Student: The target is a peptidase from Gammaproteobacteria.

Target sequence: MFKGWRYVYFTALWLAVAGQAAAHDLSHDEALKLHKKGKILSSQTFIDHALERHPKARLLELELEKKHHRYIYEVELLTVHGQVRELKFDASSGELLEDEEDD

Starting nanobody, numbered sequentially along the chain: QVQLVESGGGLVQPGGSLRLSCAASGITSDIRRMGWYRQAPGKQRELVARSYLDGVIKYADSVKGRFTISRDNDKSTVYLQMNSLKPEDTAVYYCNIKVATGGPFFVRSSWGQGTQVTVSS

Here is the predicted structure of the unmutated complex.
């Protein structure tokens, strides 16, 4: 079925705590712990960067995902033109990875 | 744990209709986004329909006017009404929800197992 994407292990690791081998979206508390440990930048950093690229946009969602050994922040915005943008950043380095219309 | 179970898939002739359901359990906070995605063999998963808590709804261009996303909050169920089905709509359809996890915009995703939709003569 999901050959290329079957490694999202959320169903098998629902007992897992705090971002172990689960390779799942992380909670707000888990994100704060990772930030406190210096593993990732603050969520506000990525919100600010996203709004700099899309002035006056409105924040819709913020999601932290662990993918193998990388943390990805996903920021979704509603632009003043009614377009939904999805930005993805490497949460540790701050590098912008994607800025796409989220159709 | 949040669990999602899709149902309502099946075999249908072109021009037919199907209604997919996604029953959610284990929800302990607000559902901020709900959506349907699909994946045909050999293709990447793609958005079909998405609904945000603030009323924003997005459809893929290929399904606009034919598909409608909706929800029943009392049953914790999200629906996809699919009309005027085409062979190109053949895929496994997946439900996805994003629930609040603490911060004002912070979410986590949950995915269903998928339900097969086949549109063939």

Tutor: Every structure and outcome here is computed rather than measured.

Student: Should I prioritize K98H when choosing which binders to make?

Tutor: Yes, predicted binding rises, and this becomes the template, the design that further substitutions build on. In the binder's CDR3 loop, Lys98 forms salt bridges with target Glu61 and Glu63, whereas His98 rests against Glu61 and hydrogen-bonds to it. Binder Arg33 and Ser109 also lose polar contacts, so close fit may matter more here than charge.

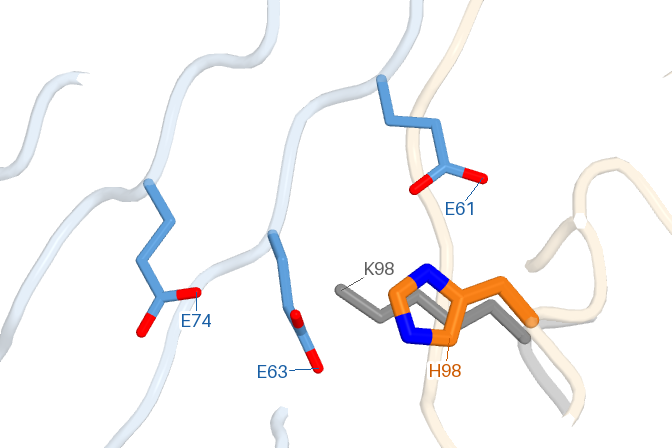
K98H beside target Glu61, Glu63 and Glu74, with the old side chain gray, the new orange and target residues blue. Throughout, dashed lines are the polar contacts of just the one model drawn; a bond that most other predictions lack is treated as absent in the text.

Student: Does the R50D, Y52F, K58R, T101K variant bind less or more avidly than the template?

Tutor: Far less avidly, by prediction. In CDR2, Asp50 gives up Arg50's salt bridge to target Asp102, although Arg58 now pairs with that residue. In CDR3, Lys101 loses threonine's hydrogen bond to the target's His28 backbone. Reversing a charge beside an acidic patch is a plausible cause, but it is not isolated.

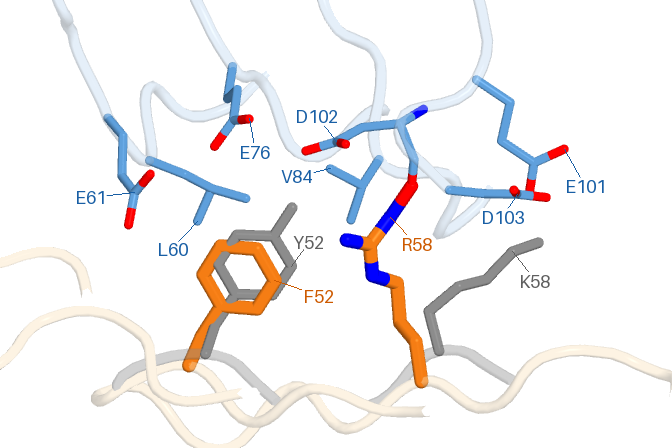
Y52F and K58R near target Leu60, Glu76, Val84 and Asp102.

Student: Is binding enhanced by V107H with R108F?

Tutor: No, predicted binding is greatly diminished. In the template, binder Val107 pairs backbone to backbone with target Leu62, while binder Arg108 lies along target Asp25 to Ser27. The variant cannot be placed reliably, so disruption of this CDR3 segment is only an inference.

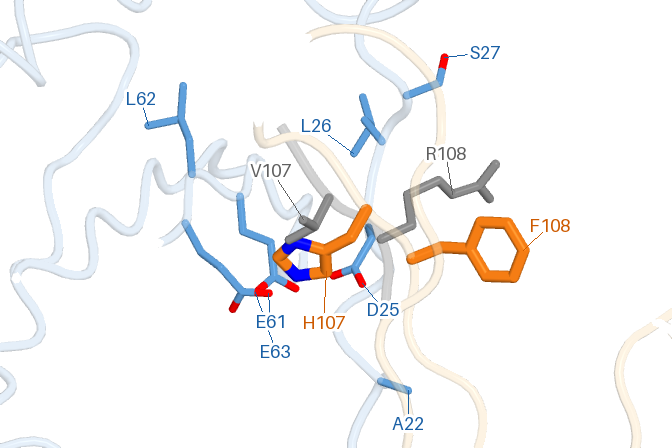
V107H and R108F with target Asp25 to Ser27 and Glu61 to Glu63.

Student: Should I prioritize R32N, Y52V, G102K and F106L together?

Tutor: No, expected binding falls sharply, and no dependable arrangement emerges. Binder Arg32 and Gly102 only graze the target, but Tyr52 covers target Leu60 and Glu61, and binder Phe106 nestles among target His28, Ala31, Leu62, Leu64 and Tyr73. Shrinking both aromatics could remove important packing.

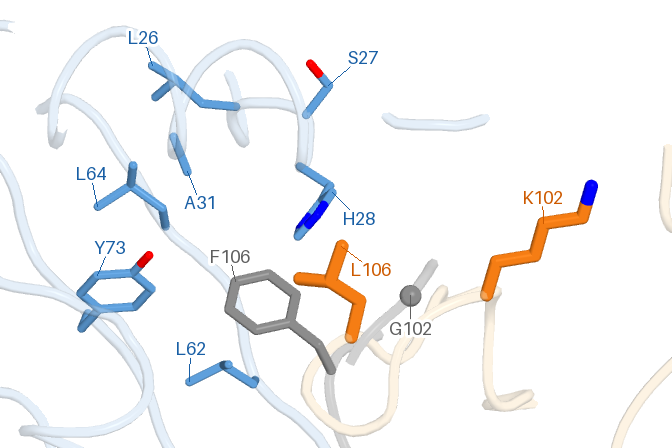
F106L and G102K near target His28, Ala31, Leu62, Leu64 and Tyr73.

Student: Does F106E alone bind less or more avidly?

Tutor: Less avidly, in the prediction. Binder Glu106 hydrogen-bonds to target His28 and still touches Leu62, but loses the ring's contacts with Ser27, Ala31, Leu64 and Tyr73. A hydrogen bond probably cannot repay the cost of putting a charge in this largely nonpolar site.

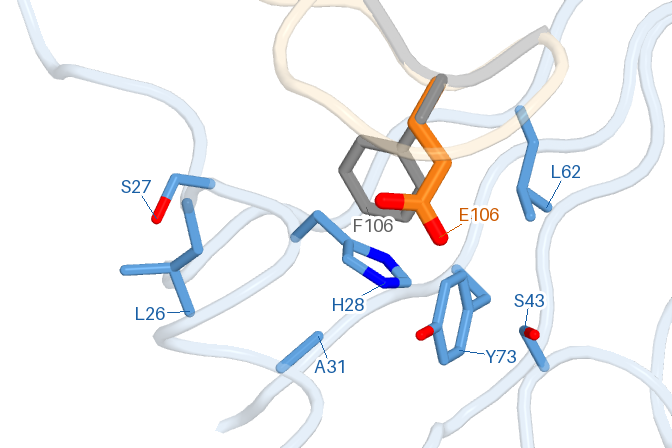
F106E among target His28, Ala31, Leu62 and Tyr73.

Student: Is binding enhanced by G102Q with G103T?

Tutor: No, modelled binding is diminished. Both CDR3 glycines only brush target His28. The new Thr103 hydrogen-bonds to it, but binder Gln102 finds no steady partner, and binder Thr101 loses its hold on target Ser27 and His28. Replacing both flexible glycines may reshape the loop.

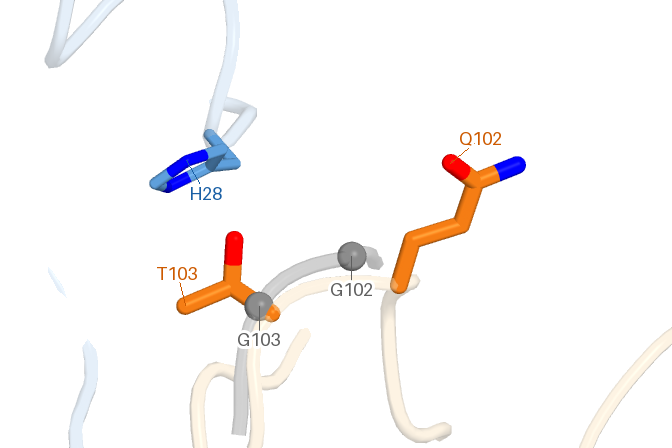
G102Q and G103T beside target His28.

Student: Should I prioritize Y52F with F105A?

Tutor: Yes, computed binding rises, and both enter the template. Without the hydroxyl, binder Phe52 loses a hydrogen bond to target Glu76, but keeps Leu60 and Glu61 and adds nonpolar contact with Val84. Binder Ala105 preserves the backbone pairing with target Leu62, which needs no ring. The trial cannot apportion the credit.

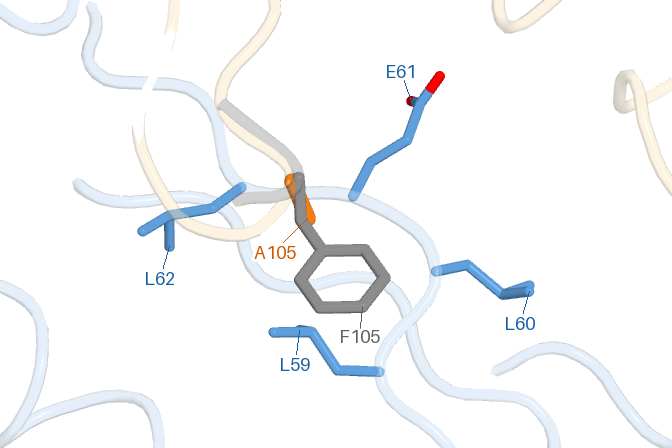
F105A along target Leu59 to Leu62.

Student: Does the R33H, G102N variant bind less or more avidly?

Tutor: Far less avidly, as predicted, with no trustworthy placement. In the template, CDR1's Arg33 lies against target Glu61, forms a salt bridge with Asp102 and hydrogen-bonds to the Asp103 backbone. Shorter, mostly neutral histidine probably cannot do the same, though losing binder Gly102 may also matter.

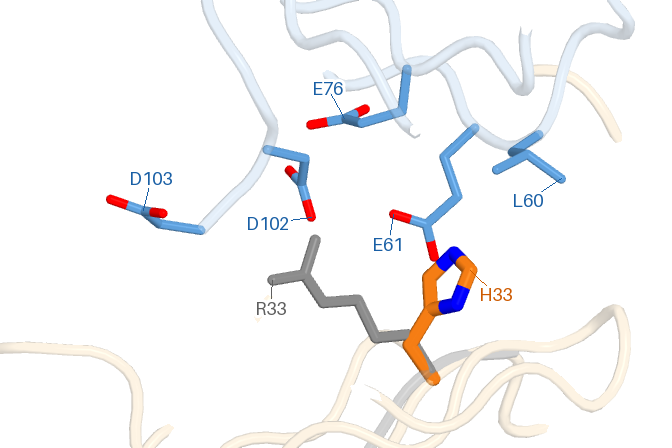
R33H laid onto the template's pose, near target Glu61, Asp102 and Asp103.

Student: Is binding enhanced by F52Y, D54G, H98K and G103F?

Tutor: No, predicted binding is greatly diminished. Binder Tyr52 and Lys98 recover their original polar contacts, but reverse substitutions from improved designs. Binder Gly54 loses the salt bridge to target Arg58, and binder Phe103 loses a backbone hydrogen bond to target His28. Any of these could contribute.

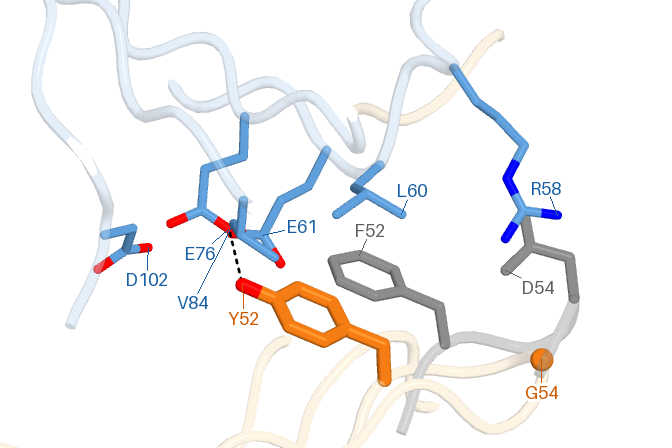
F52Y and D54G near target Arg58, Leu60, Glu76 and Val84.

Student: Should I prioritize P104F?

Tutor: There is no particular reason to; expected binding is about unchanged, so the template stays. Binder Pro104 skims target Leu59 and Leu62, while phenylalanine settles against Leu59. That extra nonpolar contact apparently adds little.

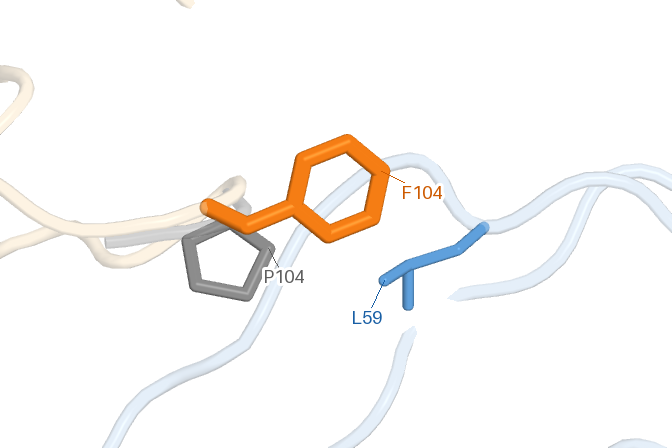
P104F beside target Leu59.

Student: Does R33Y with P104I bind less or more avidly?

Tutor: Far less avidly, by prediction, and the new contacts are too uncertain to read. Tyrosine cannot reproduce binder Arg33's salt bridge to target Asp102. Since binder position 104 tolerates phenylalanine, suspicion falls on losing arginine, though branched isoleucine might carry its own cost.

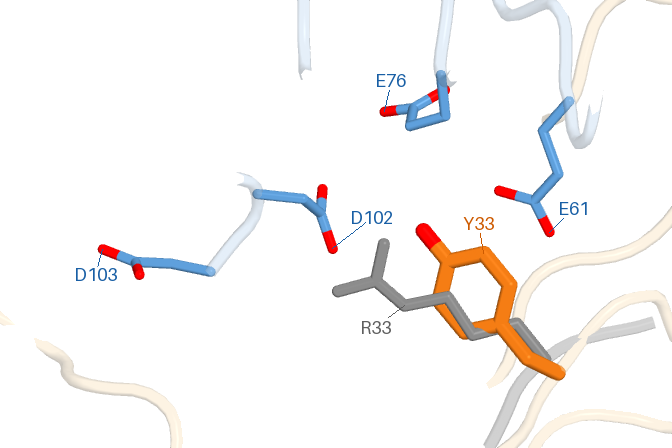
R33Y laid onto the template's pose, near target Glu61, Glu76, Asp102 and Asp103.

Student: Is binding enhanced by G103Q?

Tutor: No, computed binding is essentially unaltered, and the template keeps glycine. Binder Gln103 leans against target His28 in place of glycine's backbone hydrogen bond, perhaps an even exchange.

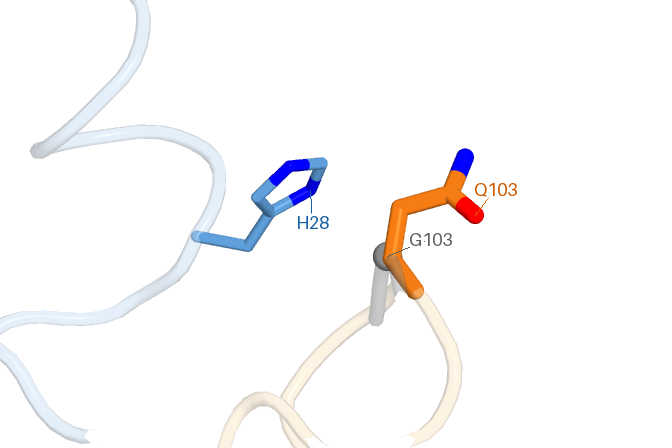
G103Q beside target His28.

Student: Should I prioritize R33G, F52Y, D54T and S109G?

Tutor: No, predicted binding falls steeply. Binder Gly33 no longer reaches target Asp102 or Asp103, and binder Arg50 and Lys58 also lose their salt bridges to that acidic end. Binder Thr54 gives up the charge pairing with target Arg58, and binder Gly109 loses a hydrogen bond to target Glu63. Together, these losses probably outweigh the restored bond from binder Tyr52 to target Glu76.

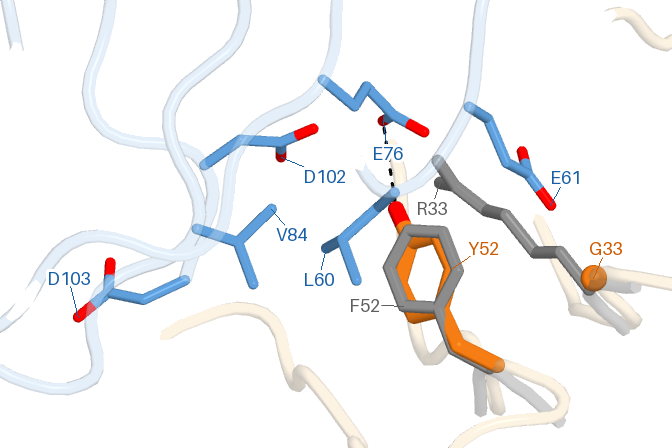
F52Y and R33G near target Glu61, Glu76, Asp102 and Asp103.

Student: Does T101S with G103Q bind less or more avidly?

Tutor: More avidly, in the prediction, and both join the template. Binder Ser101 keeps the hydrogen bond to the target's His28 backbone but drops threonine's contact with Ser27, while binder Gln103 rests on His28. Binder Arg108 switches its salt bridge from target Glu30 to Asp25. Since G103Q alone is neutral, serine appears to make the difference, at least alongside glutamine.

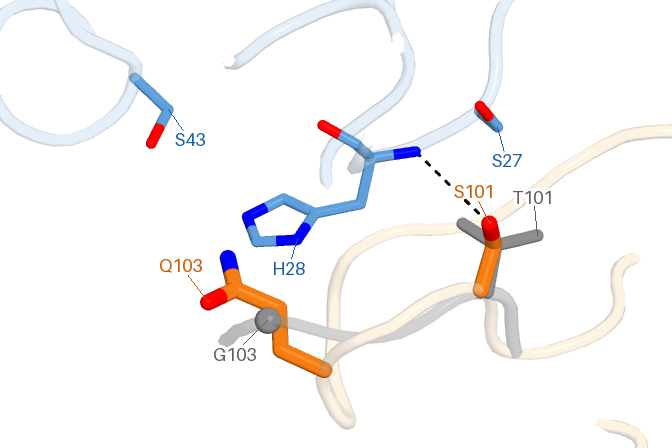
T101S and G103Q near target Ser27, His28 and Ser43.

Student: Is binding enhanced by F52M with V107I?

Tutor: No, modelled binding is greatly diminished, and the binder finds no reliable position. Methionine replaces the flat ring lying against target Leu60, Glu61 and Val84. Isoleucine adds bulk where binder Val107 meets target Glu61 and Glu63. Both preserve nonpolar character, so shape may matter at either site.

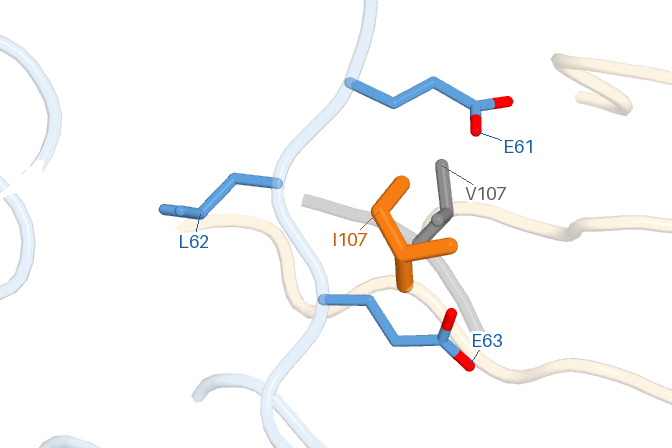
V107I laid onto the template's pose, beside target Glu61, Leu62 and Glu63.

Student: Should I prioritize S29G, L53I, D54E and A105F?

Tutor: Yes, predicted binding rises, and all are carried forward. Binder Glu54 trades the salt bridge with target Arg58 for packing against Arg58 and Leu60. Binder Phe105 also reaches target Leu60 while keeping its backbone pairing. Binder positions 29 and 53 have no steady target contact before or after. Better coverage of target Leu60 may explain the gain, but no substitution is isolated.

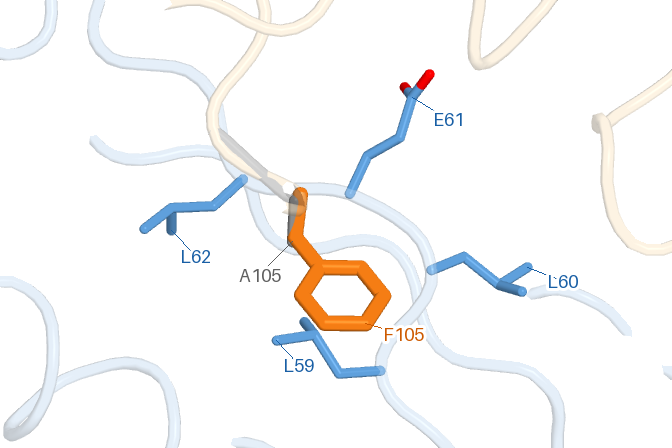
A105F along target Leu59 to Leu62.

Student: Does K58R bind less or more avidly?

Tutor: About equally avidly, by prediction, so lysine stays. Either residue at binder position 58 forms a salt bridge with target Glu101 and hydrogen-bonds to the Asp102 backbone. Arginine also pairs with target Asp103, but lysine's charge may already suffice.

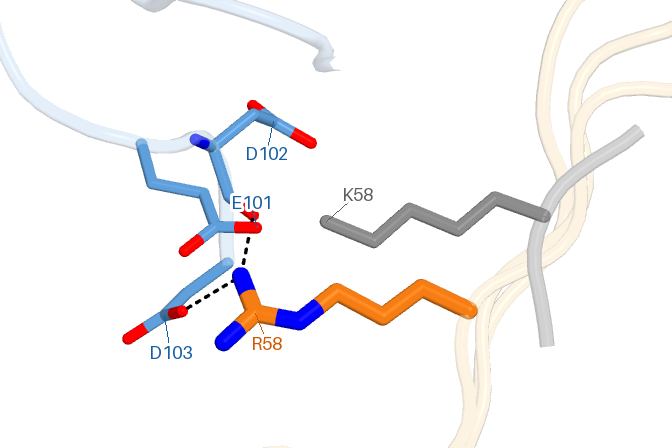
K58R beside target Glu101, Asp102 and Asp103.

Student: Which design is best overall?

Tutor: The template carrying S29G, Y52F, L53I, D54E, K98H, T101S and G103Q, with position 105 back to phenylalanine. Its predicted binding is far better than the starting design's, and its interface is modelled with confidence.

Final sequence: QVQLVESGGGLVQPGGSLRLSCAASGITGDIRRMGWYRQAPGKQRELVARSFIEGVIKYADSVKGRFTISRDNDKSTVYLQMNSLKPEDTAVYYCNIHVASGQPFFVRSSWGQGTQVTVSS

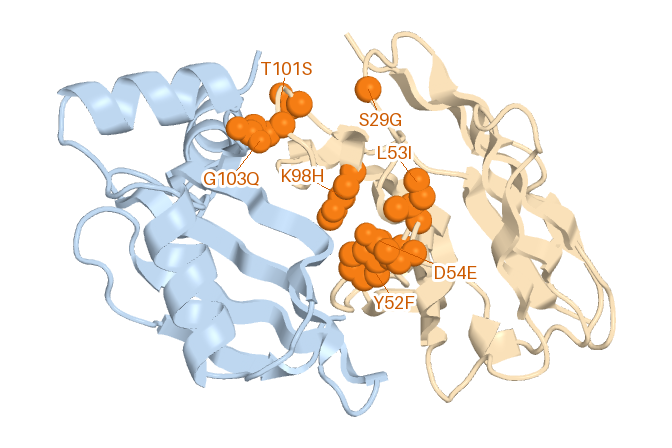
The final complex, with the target pale blue, the binder pale orange and side chains that differ from the start as orange spheres.

Student: What does this target want from a binder?

Tutor: The predictions favor a CDR3 whose backbone pairs with target Leu62 through binder positions 105 and 107. Position 105 accepts alanine or phenylalanine, while both variants replacing Val107 fare poorly, albeit with other substitutions present. Between them, Phe106 fills the largely nonpolar site around target Ala31, Leu62 and Leu64, and binder Arg108 follows the target's Asp25 loop. The predictions also prefer binder His98 to lysine against target Glu61, and favor binder Ser101 together with Gln103.

Outside CDR3, they favor positive side chains at binder positions 33, 50 and 58, facing target Glu101 to Asp103, with binder Phe52 and Glu54 covering target Leu60. Those preferences rest mostly on combined substitutions. They argue against a negative charge at binder position 106 and, less directly, against removing Arg33, reversing the charge of Arg50, losing the ring at 52 or replacing Gly102.